# Fitting a minibinder to a YhcG N-terminal domain

A binder for this site must cover leucine, isoleucine and phenylalanine side chains, spread over helices and loops, while accommodating the polar and charged groups among them. Burying nonpolar surface is generally favorable, but crowding it, or burying a polar group without a partner, carries a cost. The target is a YhcG N-terminal domain-containing protein, possibly represented here by a single domain, and the minibinder has 63 residues, with two helices joined by a proline-rich loop.

Target sequence: MKHEMASVPHEFMSEVKALVEKTRNTIAQEVNQQMTYLYWQLGKRINEEVLQGQRADYGKKIVTSLSRQLTADYGKSFSEKNLRKMMQFSAIFPDENNVAPLMRQLSWTHFTLLIPIADEF

Starting binder: DEERELWIRAVSEFVKQNPPPPVPPGDADETPEERARIRRYVRDIREYWRRERREFRRRRRRR

This is the structural model for those sequences.
Amino acid sequence: MKHEMASVPHEFMSEVKALVEKTRNTIAQEVNQQMTYLYWQLGKRINEEVLQGQRADYGKKIVTSLSRQLTADYGKSFSEKNLRKMMQFSAIFPDENNVAPLMRQLSWTHFTLLIPIADEF
Amino acid sequence: DEERELWIRAVSEFVKQNPPPPVPPGDADETPEERARIRRYVRDIREYWRRERREFRRRRRRR
Repeated sequence: MKHEMASVPHEFMSEVKALVEKTRNTIAQEVNQQMTYLYWQLGKRINEEVLQGQRADYGKKIVTSLSRQLTADYGKSFSEKNLRKMMQFSAIFPDENNVAPLMRQLSWTHFTLLIPIADEF
Repeated sequence: DEERELWIRAVSEFVKQNPPPPVPPGDADETPEERARIRRYVRDIREYWRRERREFRRRRRRR
């Protein structure tokens, strides 16, 4: 007597996999959105601090010092180059409401590539 | 600046109509393949923007 093993129907397997992948992609999207939002907030706050100082050497000094401390505490995401991109990002998108929908869809890498296009005006 | 506002709207419109492929979490290292996909997606945004800017400038000349 042949033992019938239940094979998983292709359509059912595809539906199960889609649920798994949907959840995995949602989690990744939320991480990317929160990290990008953090970077937008940091850029905004750094720009405000630099403007308050009103001296070019203060702005250069504060970004360098901040980068050293943040890199030591949190890692390489806070290089001086990346902090300056965060500053550019918030300057290009000063209205949170305009950028929030994009943050739900785009990662920080997307935004770092978009910034130079905006500077081509 | 009219062109900056147009650029922001064009990017937003493109992303709305053409959602990007999923990308890994921001704390994960991106593979060269993932970076290439992102570069191509942004290139497509740039091409879309170039067409929108050309149309915008053409409309202004008709005046």

All structures and binding outcomes here are computed predictions, not measurements. Each variant makes one swap in the binder and is compared with the current lead, which is initially the starting design.

## 1. Glu3→Phe

Glu3, in the binder's first helix, rests against the target's Phe121. In this model, Glu3→Phe appears to leave the binder no better or worse at binding, and the swap is not kept. The new ring also meets Phe121. Binder Arg53 gains contact with that residue and a hydrogen bond to the target's Glu120 backbone, while binder Trp7 loses Phe121, so the changes may offset one another.

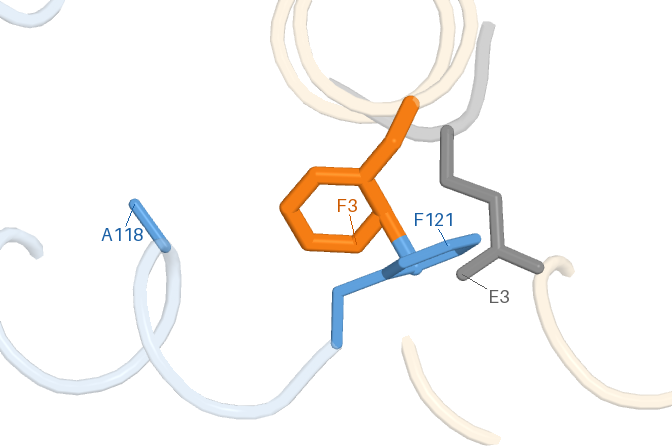
Glu3→Phe near Ala118 and Phe121, with the old side chain gray, the new one orange and target residues blue. Dashes in these pictures mark polar contacts in a single prediction; only those that persist from model to model count as bonds in the text.

## 2. Ile38→Trp

Ile38, in the second helix, sits against the target's Thr109 and His110. It seems that Ile38→Trp, placed in the current lead, is strongly unfavorable to predicted binding, and it is rejected. The variant cannot be positioned reliably on the target, so its contacts are unknown. An indole is plausibly too bulky for a space that suits isoleucine.

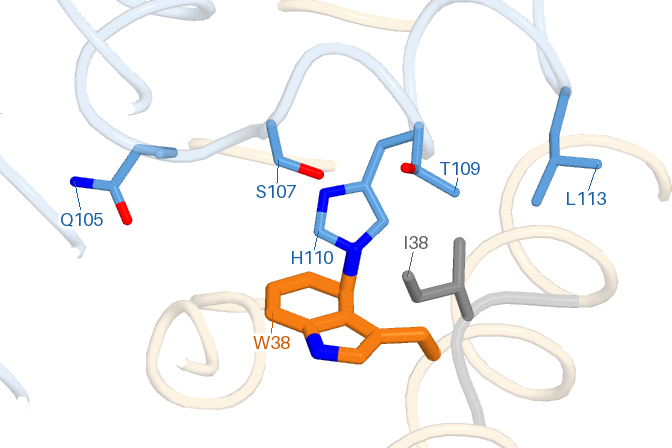
Ile38→Trp with the target's Gln105, Ser107, Thr109, His110 and Leu113.

## 3. Asp27→Lys

Asp27 lies in the binder's loop and has no persistent partner on the target. Introduced into this binder, Asp27→Lys is predicted to be a neutral change, and the lead stands. Lysine finds no partner either, which may explain why reversing the charge matters little. The backbone hydrogen bonds from binder Pro24 and Gly26 to the target's Asn32 disappear without evident cost.

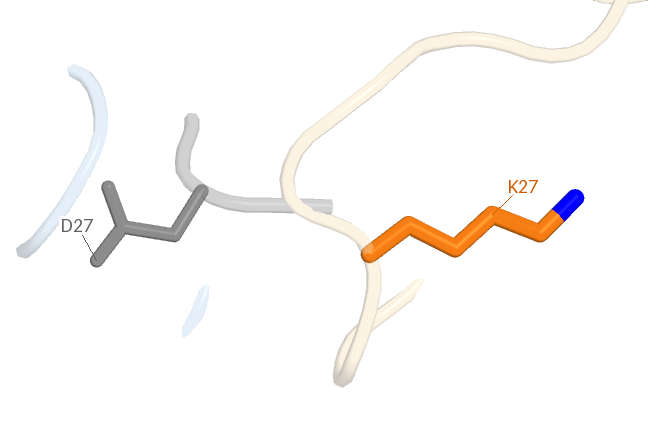
Asp27→Lys, with the old binder laid onto the new pose and no target residue close enough to draw.

## 4. Pro20→Gly

Pro20, early in the loop, leans on the target's Gln105. What Pro20→Gly is expected to do to binding is weaken it, so proline stays. Glycine makes no lasting contact, and binder Pro25 loses the target's Val31, although binder Ile8 gains the target's Asn98. The ring probably contributes both a contact surface and backbone rigidity, neither of which glycine supplies.

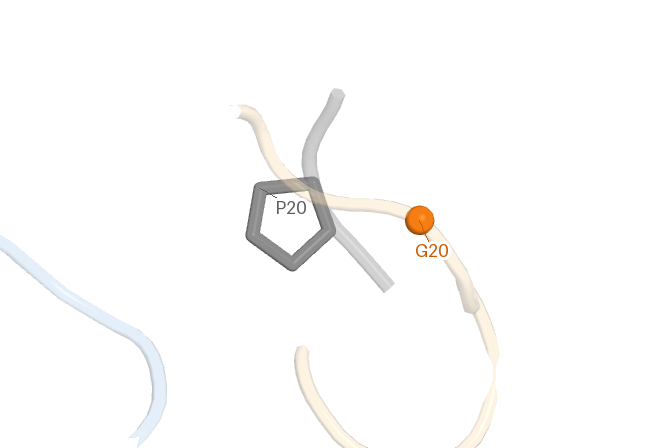
Pro20→Gly, with the old binder laid onto the new pose and no target residue near enough to show.

## 5. Pro22→Gly

Further along the loop, Pro22 touches the target's Asn25. The computed outcome for Pro22→Gly, against the current lead, is a wash, and it is set aside. The Asn25 contact disappears, and binder Pro24 trades its hydrogen bond to the target's Asn32 for contact with Ser107. This proline appears to contribute less than Pro20.

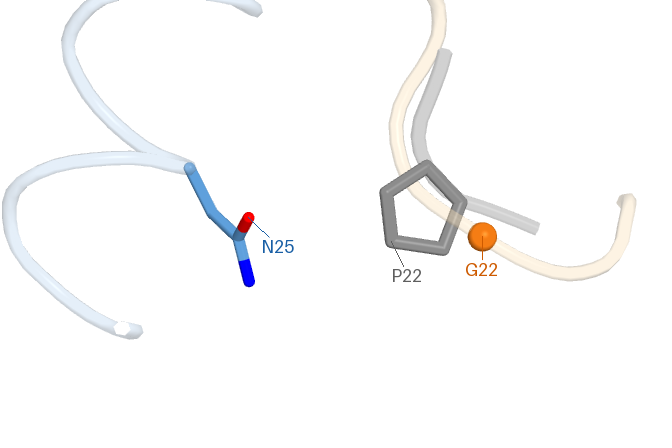
Pro22→Gly beside the target's Asn25.

## 6. Glu3→Leu

This variant returns to Glu3 and its contact with the target's Phe121. Glu3→Leu is predicted to preserve affinity, leaving the lead unchanged. Leucine keeps the contact, and binder Arg53 again bonds to the target's Glu120 backbone. Since acidic, aromatic and aliphatic side chains fare alike, the position is probably too peripheral to reward hydrophobicity.

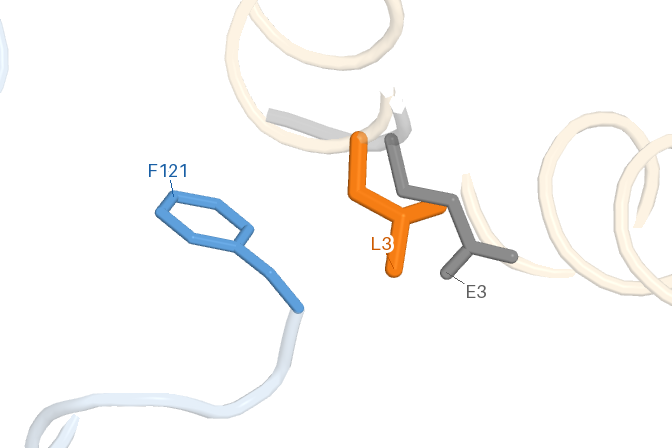
Glu3→Leu beside the target's Phe121.

## 7. Val15→Tyr

Val15, in the first helix, nestles among the target's Leu102, Gln105 and Leu106. In this model, Val15→Tyr appears to leave the binder far worse at binding, and it is discarded. Tyrosine touches and hydrogen-bonds to Gln105 but loses both leucines. Binder Trp7 also loses the target's Ile92, and binder Pro20 loses Gln105. The large ring likely cannot occupy valine's niche, and a hydrogen bond seems poor compensation for the nonpolar fit.

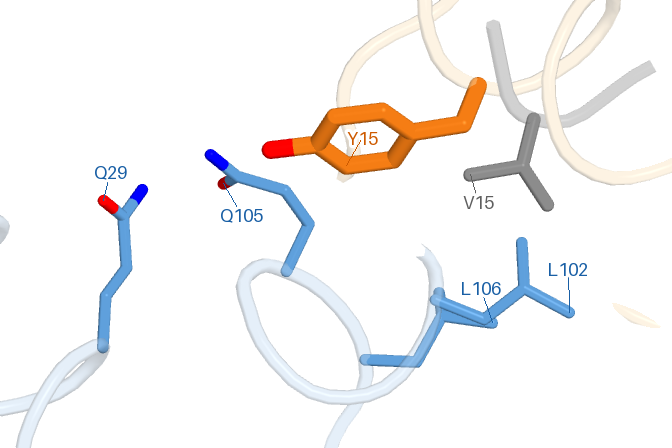
Val15→Tyr with the target's Gln29, Leu102, Gln105 and Leu106.

## 8. Gly26→Ala

The backbone of loop residue Gly26 hydrogen-bonds to the target's Asn32. Placed in the current lead, Gly26→Ala seems inconsequential for modeled binding and is not adopted. Alanine gives up that bond and touches the target's Val31 in place of binder Pro25, while binder Val23 settles against the target's Asn32 and Ser107. The loop apparently exchanges one set of modest contacts for another.

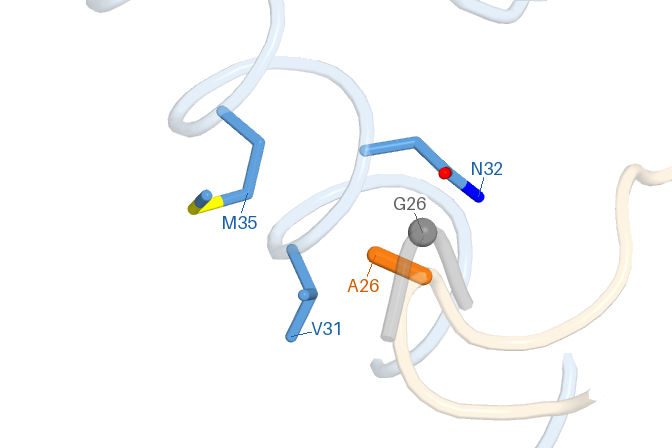
Gly26→Ala near the target's Val31, Asn32 and Met35.

## 9. Val23→Leu

Val23, also in the loop, only grazes the target's Ala28, Asn32, Ser107 and His110. Val23→Leu is a neutral change for predicted binding, so valine remains. Leucine lies against Ser107 and makes a backbone hydrogen bond to the target's Gln29, but binder Pro24 and Gly26 lose their bonds to Asn32. Gains and losses may again balance.

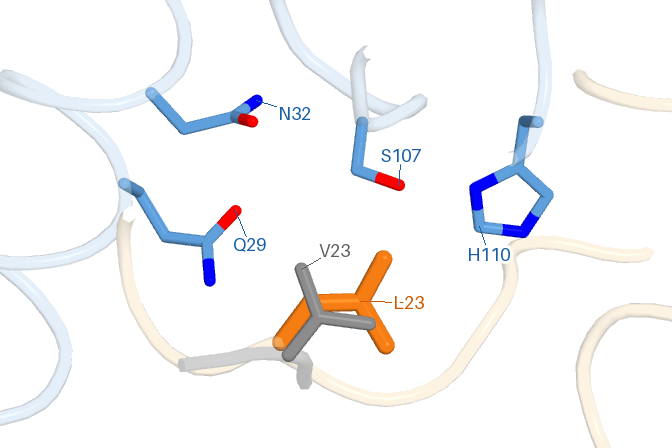
Val23→Leu with the target's Gln29, Asn32, Ser107 and His110.

## 10. Ile38→Gly

Here the swap removes the Ile38 side chain, which meets the target's Thr109 and His110. Ile38→Gly is expected to weaken binding greatly and is rejected. Glycine merely brushes the target's His110 and Leu113. Binder Glu30 loses its hydrogen bond to Thr109, and binder Tyr41 loses His110, although Pro20 gains it. Glycine probably leaves a cavity and loosens the helix. Together with the tryptophan result, this suggests a need for intermediate size.

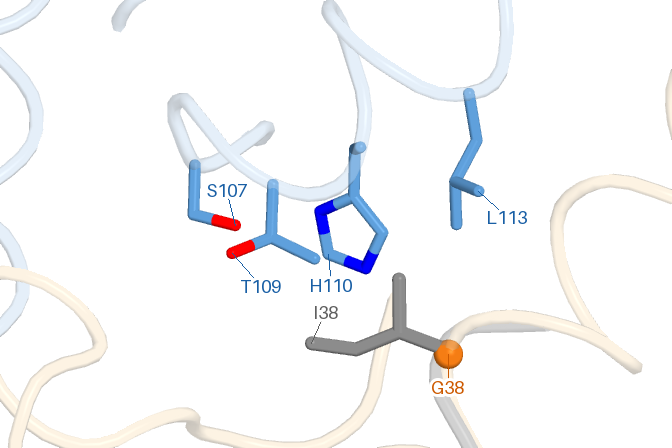
Ile38→Gly with the target's Ser107, Thr109, His110 and Leu113.

## 11. Pro24→Phe

Loop residue Pro24 makes a backbone hydrogen bond to the target's Asn32. The predicted outcome for Pro24→Phe, relative to the current lead, is a loss, and proline is retained. Phenylalanine lies against the target's Arg24 and Ala28, and binder Val23 takes over bonding to Asn32 from positions 24 and 26. Other variants lose those bonds harmlessly, so the contacts do not explain this result; altered loop geometry is one possibility.

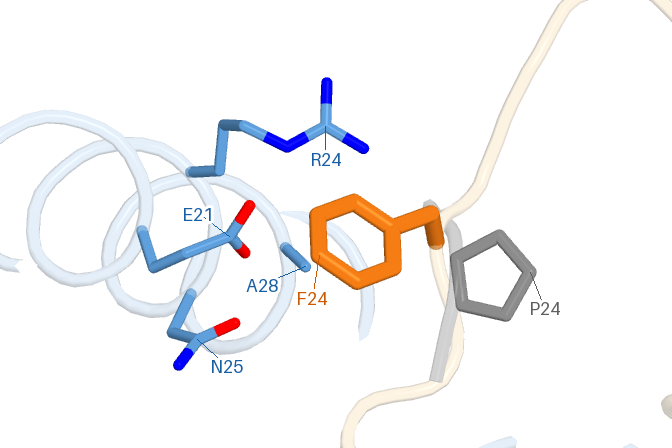
Pro24→Phe near the target's Glu21, Arg24, Asn25 and Ala28.

## 12. Trp7→Phe

Trp7, in the first helix, spans the target's Ile92, Phe93, Leu114, Ile117, Ala118 and Phe121. Trp7→Phe is predicted to enhance affinity, and the variant becomes the current lead. Phenylalanine retains only Ile92, Ile117 and Ala118, and binder Glu3 loses Phe121. However, binder Val11 now reaches Leu114, and binder Arg53 bonds to the target's Glu120 backbone. The smaller ring may let the helix seat more comfortably on this hydrophobic patch, despite touching less of it.

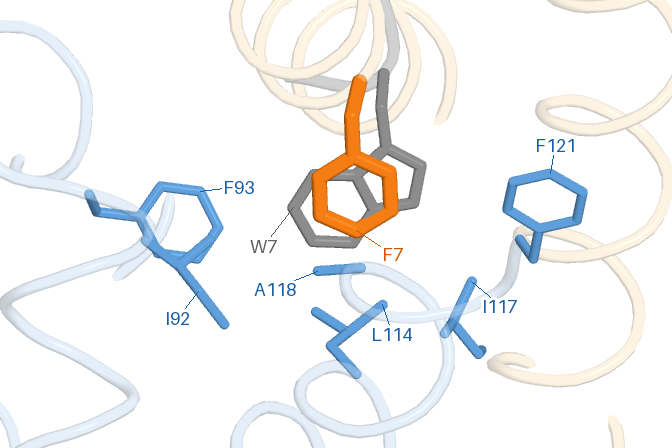
Trp7→Phe among the target's Ile92, Phe93, Leu114, Ile117, Ala118 and Phe121.

## 13. Arg46→Asn

Arg46, in the second helix, lies against the target's Ile117 and forms a salt bridge with its Glu120. In this model, Arg46→Asn appears to leave binding neither better nor worse, and arginine stays. Asparagine keeps the Ile117 contact without the salt bridge. The ion pair may be worth little because water competes for both charges.

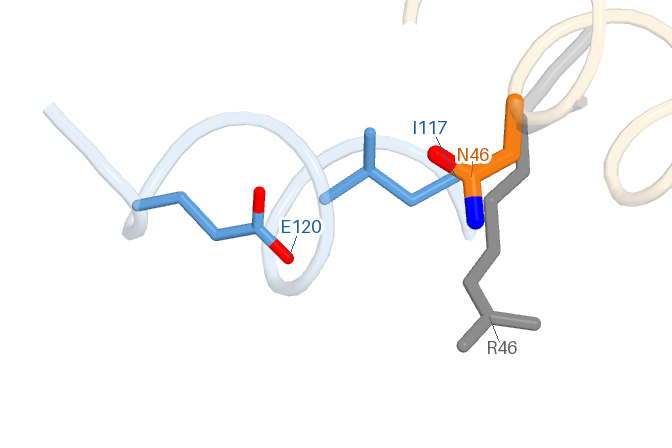
Arg46→Asn beside the target's Ile117 and Glu120.

## 14. Ile8→Val

Ile8, in the first helix, contacts the target's Phe93. It seems that Ile8→Val, placed in the current lead, is favorable to predicted binding, and it is carried forward alongside Phe7. Valine still meets Phe93, and binder Phe7 now reaches the target's Leu114. Trimming one carbon plausibly lets the neighboring ring settle further into the patch.

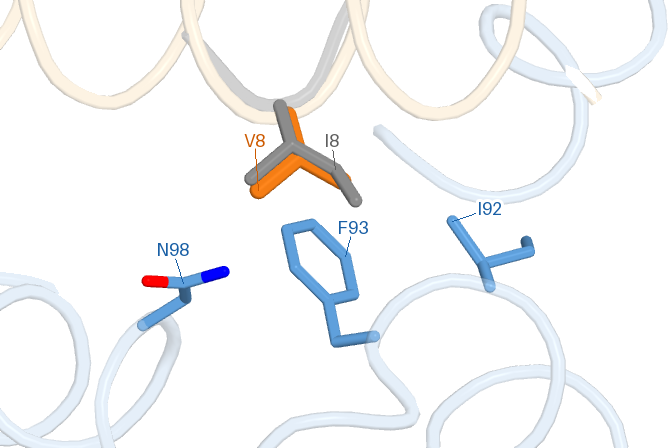
Ile8→Val near the target's Ile92, Phe93 and Asn98.

## 15. Pro22→Ser

In the current lead, loop residue Pro22 makes only glancing contact with the target's Gln29. Introduced into this binder, Pro22→Ser is computed to be neutral for binding and is not kept. Serine finds no regular partner. As with glycine, the result suggests that little depends on this ring.

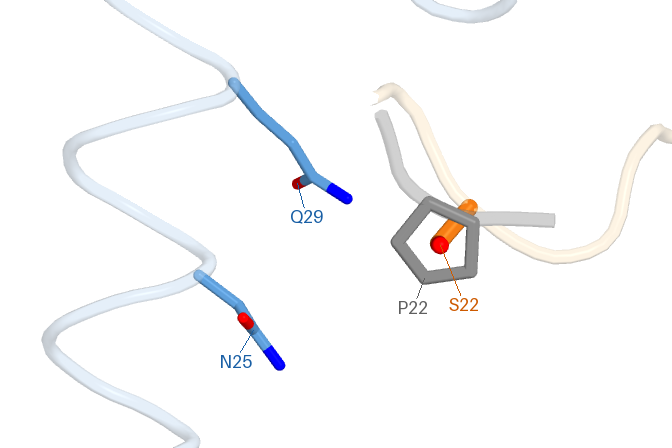
Pro22→Ser near the target's Asn25 and Gln29.

## 16. Arg57→Glu

Arg57, late in the second helix, just skims the target's Phe121. Arg57→Glu is expected to leave binding as it is, and the lead stands. Glutamate does not engage the target, so the position probably lies too far out for its charge to matter.

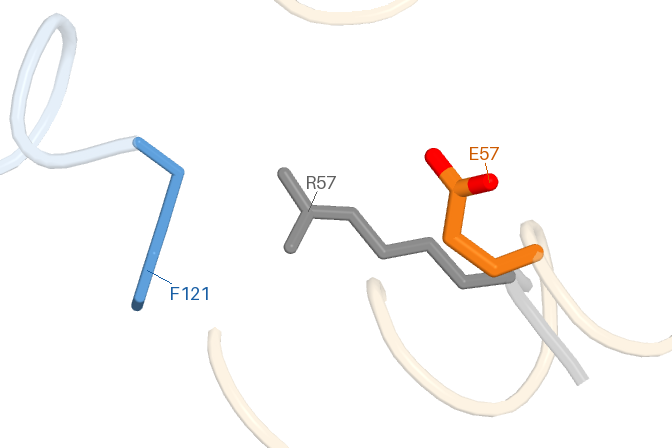
Arg57→Glu near the target's Phe121.

## 17. Pro25→Ala

Loop residue Pro25 now has only slight contact with the target's Ala28. Compared with the current lead, the modeled outcome for Pro25→Ala is a wash, and proline remains. Alanine touches Ala28 just as lightly, suggesting that there is little interaction here to lose.

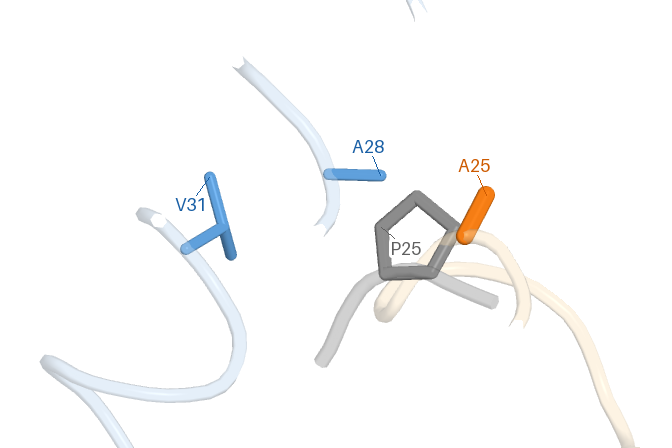
Pro25→Ala near the target's Ala28 and Val31.

## 18. Arg4→Phe

Arg4, in the first helix of the current lead, lies along the target's Ile92 and forms a salt bridge with its Asp119. Arg4→Phe is predicted to lower affinity and is rejected. Phenylalanine preserves the Ile92 contact but cannot pair with Asp119. Arginine likely suits this mixed surface because it offers both a hydrocarbon stem and a charged tip.

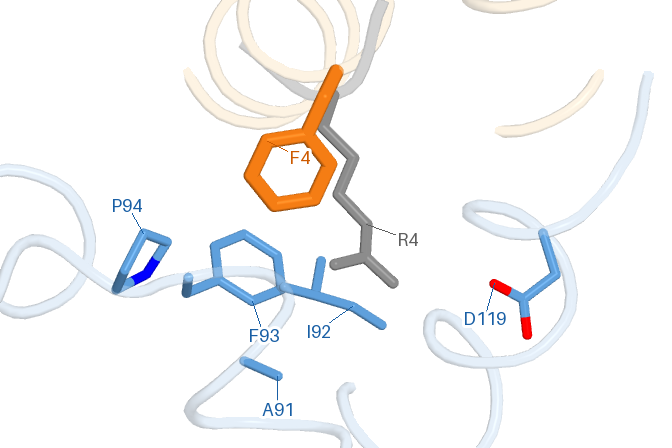
Arg4→Phe with the target's Ala91, Ile92, Phe93, Pro94 and Asp119.

## 19. Ile45→Leu

Ile45, in the second helix, contacts the target's Leu114. In this model, Ile45→Leu appears to leave binding about the same, and it is not adopted. Leucine keeps that contact, while binder Val11 and Val42 lose theirs with Leu114 and binder Arg4 gains a hydrogen bond to the target's Ala91 backbone. Either isomer seems able to serve here.

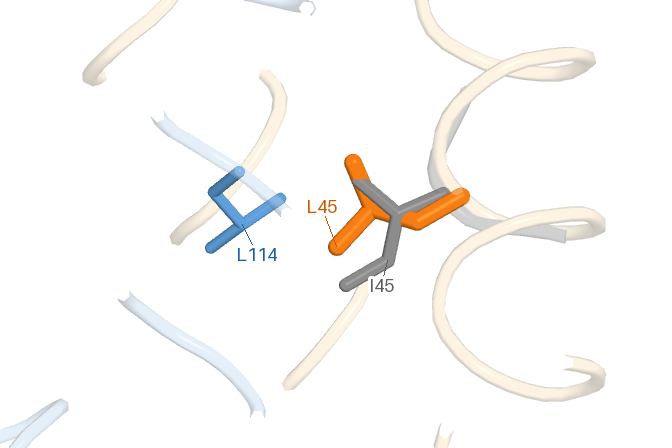
Ile45→Leu beside the target's Leu114.

## What the target asks of a binder

The best design overall carries Trp7→Phe and Ile8→Val. It is predicted to bind far better than the starting design, and its interface is modeled with confidence.

Final binder: DEERELFVRAVSEFVKQNPPPPVPPGDADETPEERARIRRYVRDIREYWRRERREFRRRRRRR

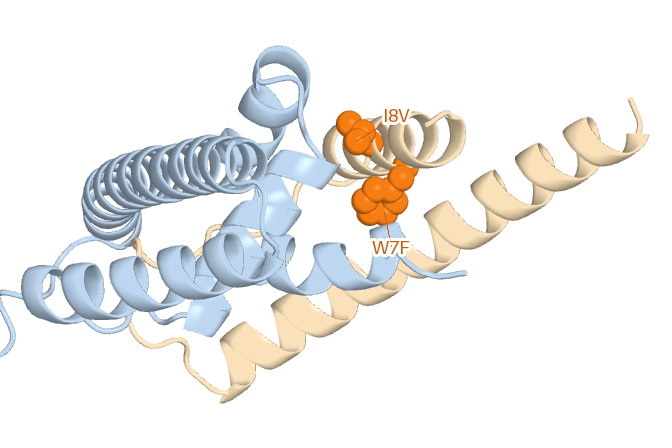
The final complex, with the target pale blue, the binder pale orange and the side chains that differ from the start as orange spheres.

The predictions favor closely fitted nonpolar side chains on both binder helices. On the first, they prefer phenylalanine to tryptophan at position 7, against the target's Ile92, Leu114, Ile117 and Ala118, and valine to isoleucine at position 8, against its Phe93. Position 15 favors compact valine beside the target's Leu102 and Leu106. On the second helix, position 38 favors isoleucine against the target's Thr109 and His110, while position 45 accepts isoleucine or leucine. Binder Glu30, Val11, Tyr41 and Val42 also line the interface, but their preferences are untested.

Charge appears to matter selectively: the predictions favor keeping binder Arg4 opposite the target's Asp119, whereas the salt bridge from binder Arg46 seems dispensable. They also favor retaining Pro20 and Pro24 in the loop, while binder positions 3, 22, 23, 25, 26, 27 and 57 tolerate the swaps tried without gain. Above all, they argue against large aromatic rings at positions 15 and 38, and against stripping the side chain from position 38.